The target is a DUF503 domain-containing protein from Eubacteriales: MVIAAVEIKLYLPWVHSLKEKRMAVKSVLQKTQHHFHVSAAEVDYQEVQQSAAIAFAVVTCTVGQANQVLQNIMDYVQAHTQAEITNIDRVIY

The starting binder is a nanobody: DVQLVESGGGLVQPGGSLRLSCAASESIFRFLSLAWYRQGPGEQRELVAVINGLGRTRYADSVKGRFTISRDNAKNMVYLLMSNLRPEDTAVYYCNRIRGGPWGQGTQVTVSS

Folding the sequences together gives this model.
């Protein structure tokens, strides 16, 4: 059993309110979660107007599968948000 | 941490052009938003240009229409093409990710006749 997670930190320079940030972040979070059928959450910066951290987790049979799913998640997030990715952290258990 | 090494600075006349380069050594390079910053004598470091992983760009108002940021994900490179240079563009230029870690040495650009 392999458990894999990725945390993606985002900067949203165009937003001017927490409501606007949460709408933009919720959009990419939900789209990614539904597309891949994975666990997803906003994990940091919930009260910071122009920053967010989103995370995804998956269970797979192999490390190879885990790496591929995480890669596909990162590609999808990049394609489905205007937010700037400032950092990516990955972990496999 | 992402390691970023700046190069390409030099002395250039007003109205001239110069291309700066930034080499990275990170497997996640193609996902990161990367930026050029500059710091003039006695000034604070300021953002100049940003490029995201898909090539979308934004610029400081002071350089719009004169500077072009670009990237080559196959080579892990970011570039800054500076055209129509002015004396006020004189600065040490730094490459980093947005809200990034440690600063490199930078590369000096001097615009003087």
């Amino acid at each position: 059993m392999v458990i894999a997670a990725v945390e993606i930190k985002l900067y949203l320079p165009w937003v001017h309110s927490l409501k606007e940030k949460r709408m933009a972040v919720k959009s990419v979070l939900q789209k990614t979660q539904h597309h891949f059928h994975v666990s997803a959450a906003e994990v940091d910066y919930q009260e910071v107007q122009q920053s967010a951290a989103i995370a995804f987790a998956v269970v797979t049979c192999t490390v190879g599968q885990a790496n591929q799913v995480l890669q596909n998640i990162m590609d999808y997030v990049q394609a489905h948000t205007q937010a700037e990715i400032t950092n990516i952290d990955r972990v496999i258990y | 941490d992402v390691q970023l090494v700046e190069s390409g600075g030099g002395l250039v006349q007003p109205g001239g052009s110069l291309r700066l380069s930034c080499a990275a050594s990170e497997s996640i390079f193609r996902f990161l938003s990367l930026a050029w910053y500059r710091q003039g004598p006695g000034e604070q470091r300021e953002l100049v240009a940003v490029i995201n992983g898909l090539g979308r760009t934004r610029y400081a108002d002071s350089v719009k229409g004169r500077f072009t940021i670009s990237r080559d994900n196959a080579k892990n490179m970011v570039y800054l093409l500076m055209s129509n240079l002015r004396p006020e563009d004189t600065a040490v230029y730094y490459c980093n990710r947005i809200r990034g870690g440690p600063w490199g040495q930078g590369t000096q650009v001097t615009v003087s006749s």

The site spans a target helix carrying Q71, M74, D75 and Q78, a strand running from E84 to I88, and nearby Y11, P13 and S51. The nanobody's CDR1 loop bridges helix and strand, CDR2 reaches Q78, E84 and P13, and CDR3 meets the strand, Y11 and S51. Numbering runs sequentially along each chain, without an antibody scheme.

Every structure and effect described here comes from a computer prediction of the interface, not from measurement. Each step mutates the incumbent, the best design so far, and is compared with it.

## Step 1: CDR1 and CDR2

I28D + G53L is predicted to be very damaging. Originally I28 rests on target I88 and G53 grazes target Q78, but the variant cannot be placed reliably. A charge beside a hydrophobic patch, or a leucine where only glycine fits, could be responsible.

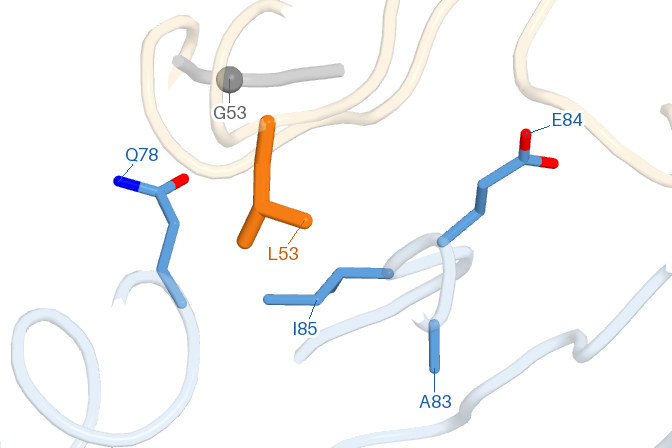
G53L near target Q78, A83, E84 and I85, with the variant laid onto the earlier pose (old side chain gray, new orange, target blue). Throughout, dashed lines are the polar contacts of just the one model drawn; the description keeps to bonds found in a majority of the models.

## Step 2: CDR2 and CDR3

V50R + R56N + R97Y is also predicted to be severely damaging. R50 gains a salt bridge to target E84, but binder R58 loses its own, so the charge pair merely changes hands. N56 gives up a faint touch on target T81 and Q82. Y97 only brushes target T86, where arginine hydrogen-bonded to that residue's backbone and to target N87.

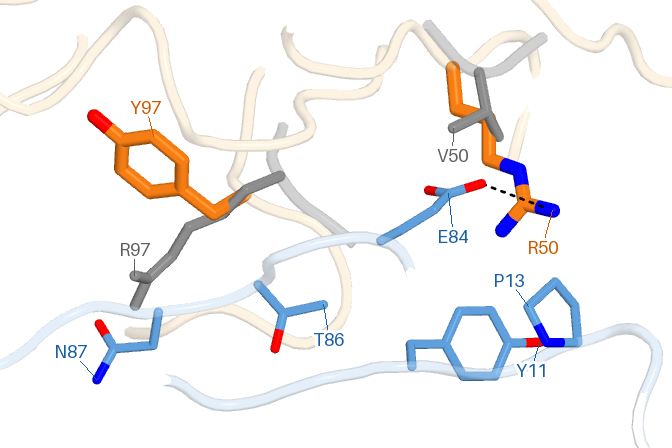
V50R and R97Y with target Y11, P13, E84, T86 and N87.

## Step 3: Two arginines

For R30T + R97N, the prediction is heavy damage. T30 makes a backbone hydrogen bond to target Q78 but cannot replace the salt bridge to target D75. N97, probably too short, loses the bonds to target T86 and N87. Either loss could matter.

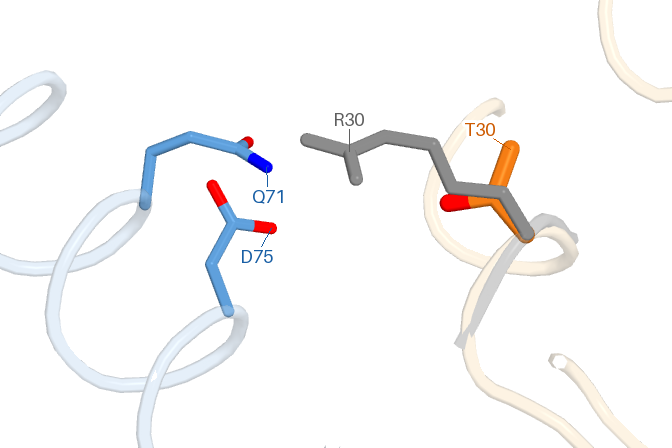
R30T with target Q71 and D75.

## Step 4: Positions 28 and 58

I28T + R58Y comes out as strongly damaging, with no dependable modelled pose. The mutations shrink the hydrophobic side chain on target I88 and remove the charge paired with target E84, but their effects cannot be separated.

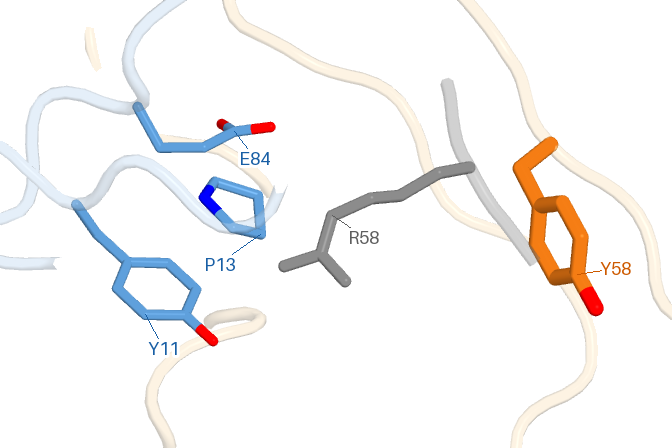
R58Y with target Y11, P13 and E84.

## Step 5: Positions 58 and 99

R58Y + R99A is predicted to do major damage. Y58 finds no stable contact, whereas arginine lay against target P13 and paired with E84. A99 still touches target Y11 but has no polar group to keep the hydrogen bond to target S51.

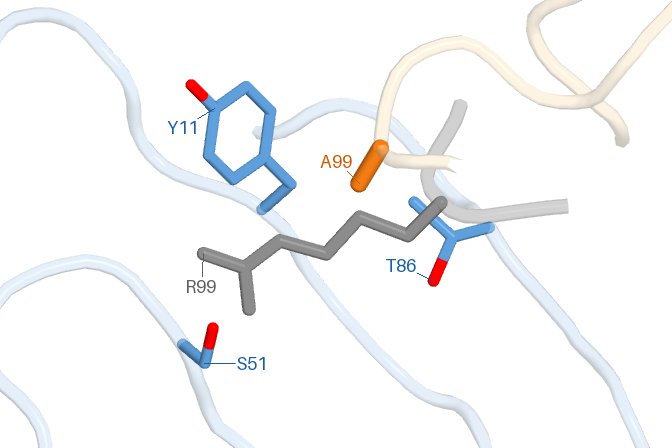
R99A with target Y11, S51 and T86.

## Step 6: Three aliphatic residues

The prediction for I28Y + L32S + L54Q is again very damaging. Y28 extends from target I88 to M74, and Q54 keeps leucine's contact with target Q78. However, S32 gives up packing against target N87, and binder F31 slips off target Q71. Those losses may outweigh the added coverage.

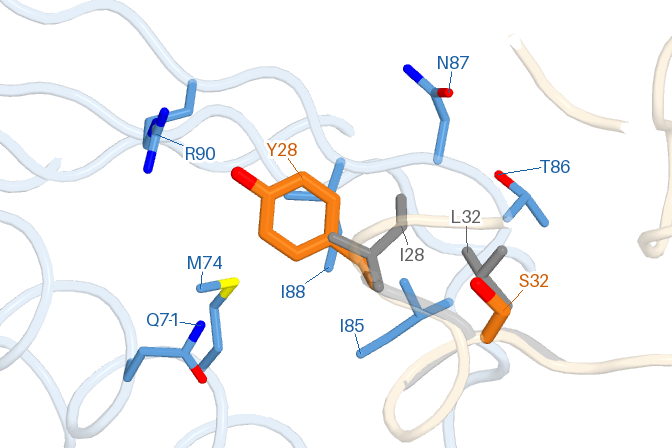
I28Y and L32S with target Q71, M74, I85, T86, N87, I88 and R90.

## Step 7: Positions 31 and 97

F31R + R97K is predicted to be highly damaging. R31 looks well suited: it retains phenylalanine's packing on target M74 and I88, hydrogen-bonds to Q71 and forms a salt bridge with D75. K97 keeps the bond to target N87 but loses the one to the T86 backbone. Losing the aromatic ring or arginine's branched tip may cost more than the new bonds return.

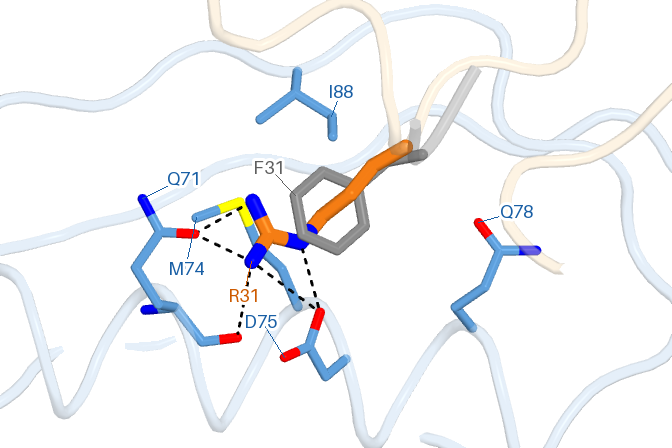
F31R with target Q71, M74, D75, Q78 and I88.

## Step 8: Two amides

F31N + L54Q is predicted to be damaging, though less severely. N31 hydrogen-bonds to target Q71 and D75 and still touches M74, but no longer reaches I88. Q54 adds target A79 to its Q78 contact. Polar bonds at position 31 may be a poor exchange for a ring spanning helix and strand.

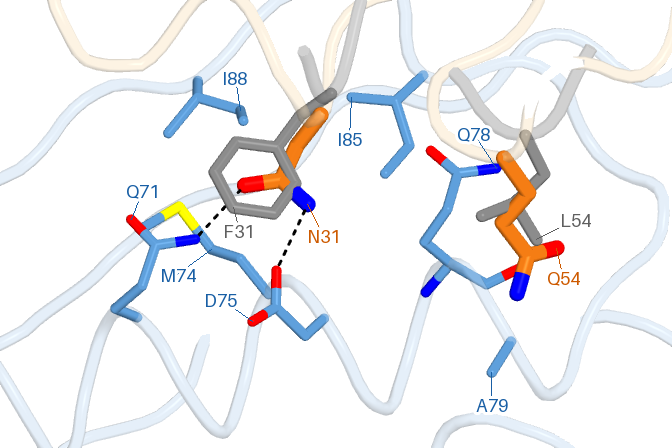
F31N and L54Q with target Q71, M74, D75, Q78, A79, I85 and I88.

## Step 9: All three loops

I28F + R58K + R99Q is predicted to be tolerated, with about the same result as the incumbent, which stays. F28 spreads from target I88 onto M74 and R90. K58 loses target P13 and E84, while Q99 keeps target Y11 but loses S51. Neither the salt bridge nor the S51 bond is therefore indispensable, although the broader packing may be compensating.

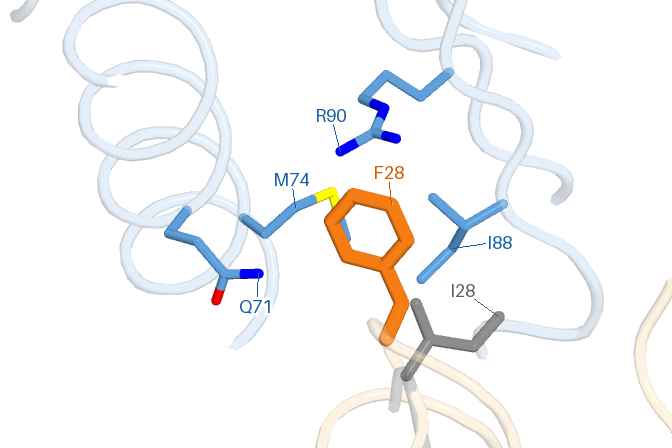
I28F with target Q71, M74, I88 and R90.

## Step 10: Positions 31 and 99

F31Y + R99H is predicted to be advantageous and becomes the incumbent. Y31 keeps a ring against target M74, D75 and I88, adds Q78, and hydrogen-bonds to Q71 and D75. H99 stays on target Y11 without the S51 bond, and binder R30 gains a backbone hydrogen bond to target Q78. Tyrosine plausibly suits a surface that is part hydrophobic and part polar, but histidine may share the credit.

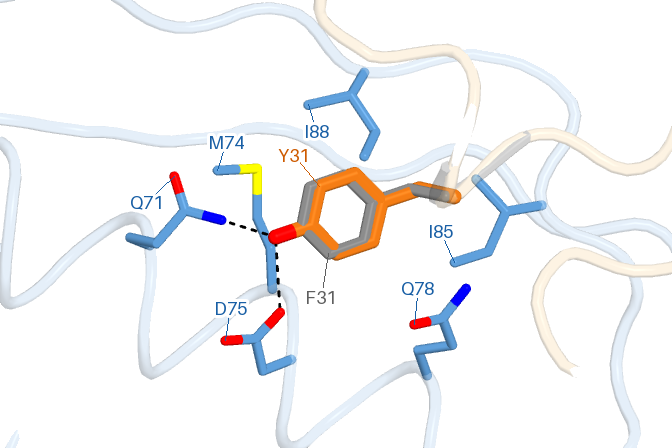
F31Y with target Q71, M74, D75, Q78, I85 and I88.

## Step 11: Along CDR2

Against the new incumbent, L54T + R56Y + R58D is predicted to be very damaging, and no trustworthy pose emerges. The original residues contacted target Q78 (L54), Q82 (R56), and P13 and E84 (R58). Repulsion between the new aspartate and target E84 is one possible cause.

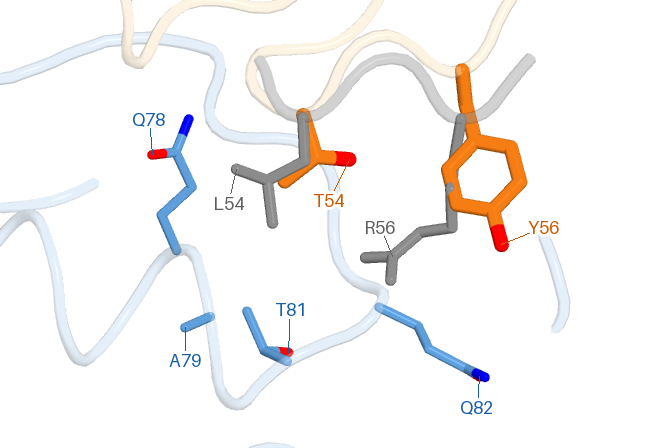
L54T and R56Y with target Q78, A79, T81 and Q82.

## Step 12: Three rings

Predicted damage is large for I28F + L54Y + R97H. F28 again adds target M74 and R90, and Y54 adds hydrogen bonds to the backbone of target Q78 and A79 while retaining the Q78 packing. H97 bonds to the target T86 backbone but loses N87. The contacts do not explain so large a drop, though every variant replacing R97 has fared poorly.

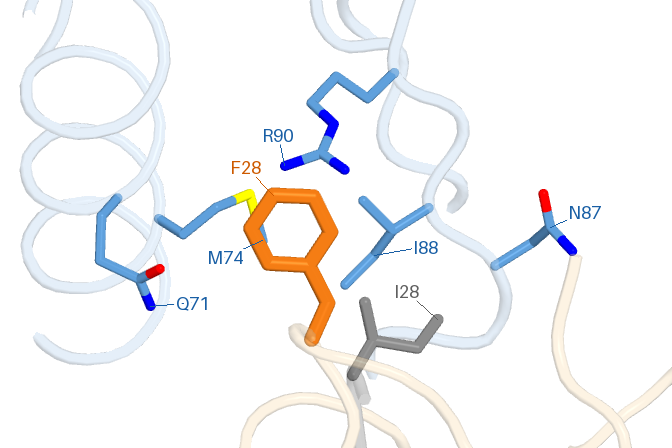
I28F with target Q71, M74, N87, I88 and R90.

## Step 13: Positions 32 and 98

L32F + I98L is predicted to be plainly damaging. F32 sits against target N87 and I88, where the incumbent's leucine only skims the strand. L98 adds target E84 to isoleucine's contacts with Y11 and T86. The added packing leaves the decline unexplained.

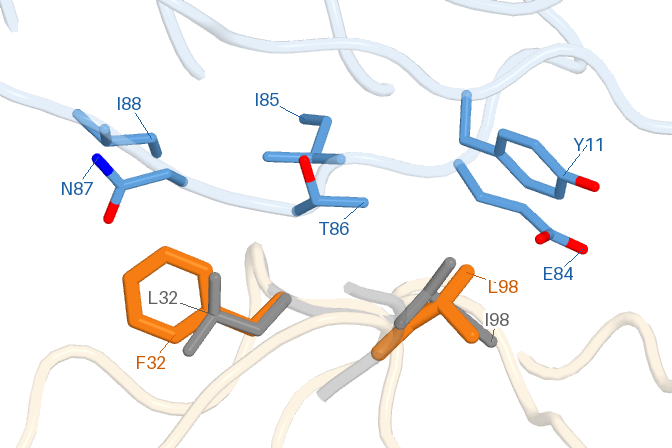
I98L and L32F with target Y11, E84, I85, T86, N87 and I88.

## Step 14: Positions 31, 98 and 99

Y31F + I98L + H99R proves strongly damaging in the prediction. F31 still packs but, lacking a hydroxyl, loses the bonds to target Q71 and D75. R99 stays on target Y11, and L98 trades target T86 for E84. Since this undoes both mutations from step 10, it is consistent with that pair being useful.

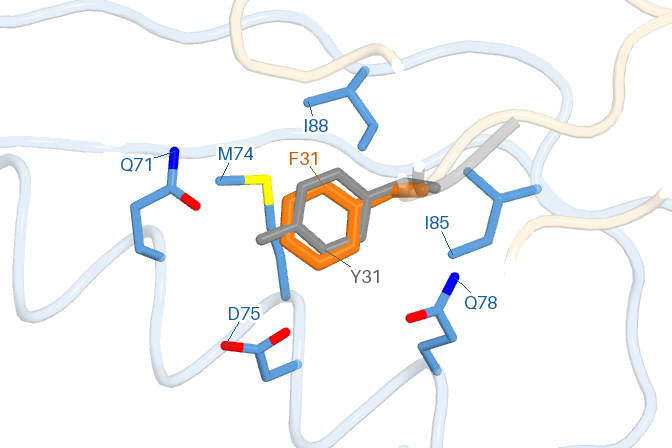
Y31F with target Q71, M74, D75, Q78, I85 and I88.

## Step 15: Positions 31, 33 and 99

Y31F + S33N + H99R is predicted to be severely damaging, leaving the pose uncertain. Besides the same reversions, it enlarges S33, which touches target E84 and forms a backbone-to-backbone hydrogen bond with I85. Chains this close may leave little room for asparagine.

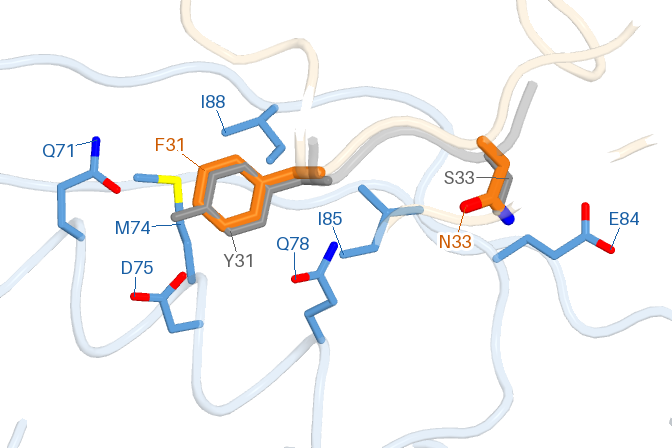
Y31F and S33N with target Q71, M74, D75, Q78, E84, I85 and I88.

## Step 16: Positions 28, 33 and 52

I28M + S33A + N52K is predicted to be advantageous and takes over as the incumbent. Flexible M28 reaches beyond target I88 to M74 and R90, while A33 preserves serine's contacts. N52 had no stable partner, but K52 lies against target E84 and hydrogen-bonds to the backbone of T81 and Q82, whose carbonyls suit a lysine amine. These additions seem to outweigh binder Y31 losing its bond to target Q71, though no mutation is isolated.

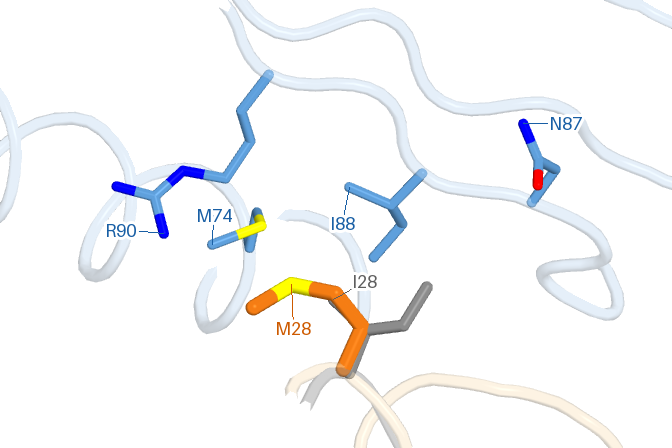
I28M with target M74, N87, I88 and R90.

## Step 17: Positions 56 and 98

R56G + I98L is predicted to be tolerated, with no real change, so the incumbent stays. G56 drops a marginal contact with target Q82, and L98 adds target E84 while keeping Y11 and T86. Binder K52 loses its bond to the target T81 backbone and gains another to Q82. The result suggests I98L was not the main problem in steps 13 and 14.

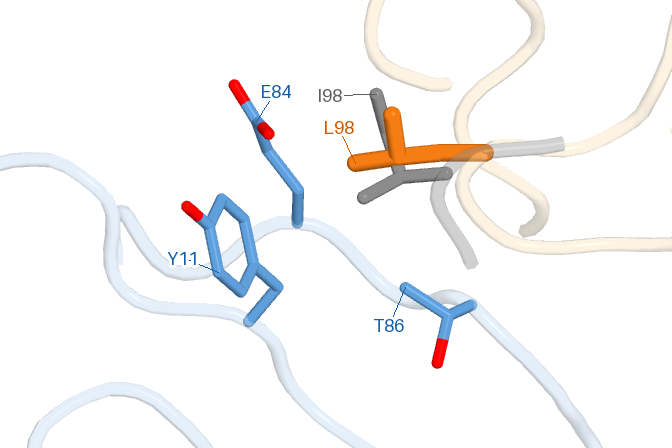
I98L with target Y11, E84 and T86.

## The resulting design

The best design comes from step 16 and carries I28M + F31Y + S33A + N52K + R99H. It is predicted to be far better than the start, with a confidently modelled interface.

Its sequence is: DVQLVESGGGLVQPGGSLRLSCAASESMFRYLALAWYRQGPGEQRELVAVIKGLGRTRYADSVKGRFTISRDNAKNMVYLLMSNLRPEDTAVYYCNRIHGGPWGQGTQVTVSS

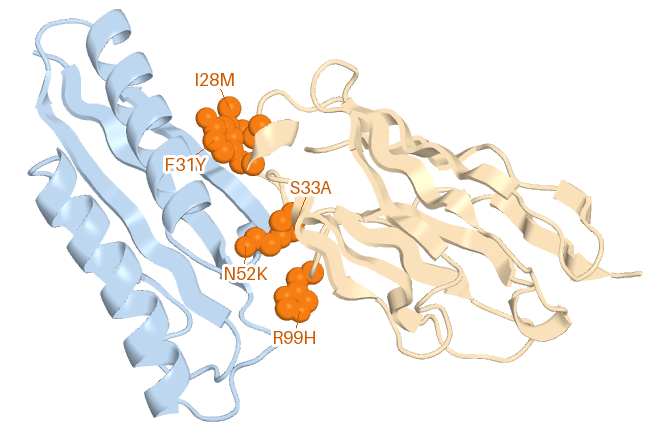
The whole final complex, with the target pale blue, the binder pale orange and side chains that differ from the start as orange spheres.

## What this target wants

The predictions favor a binder that covers target M74 and I88 with hydrophobic side chains: methionine at binder position 28, and at 31 a tyrosine that also hydrogen-bonds to target D75. They favor a small residue at 33, where the backbone pairs with target I85, and a lysine at 52 to reach the T81 and Q82 backbone.

The best design also keeps R30 on target D75, R58 on E84, and R97 on T86 and N87, with leucines at 32 and 54. Binder I98 and H99 cover target Y11. Position 56 and the bond to target S51 appear less important.

Variants that replace R97, drop the ring at 31, make 28 small and polar, or put tyrosine or aspartate at 58 all fare worse in the predictions. These mutations always came with others, so they are risks to avoid rather than proven causes, and extra contacts alone are no guarantee of a better design.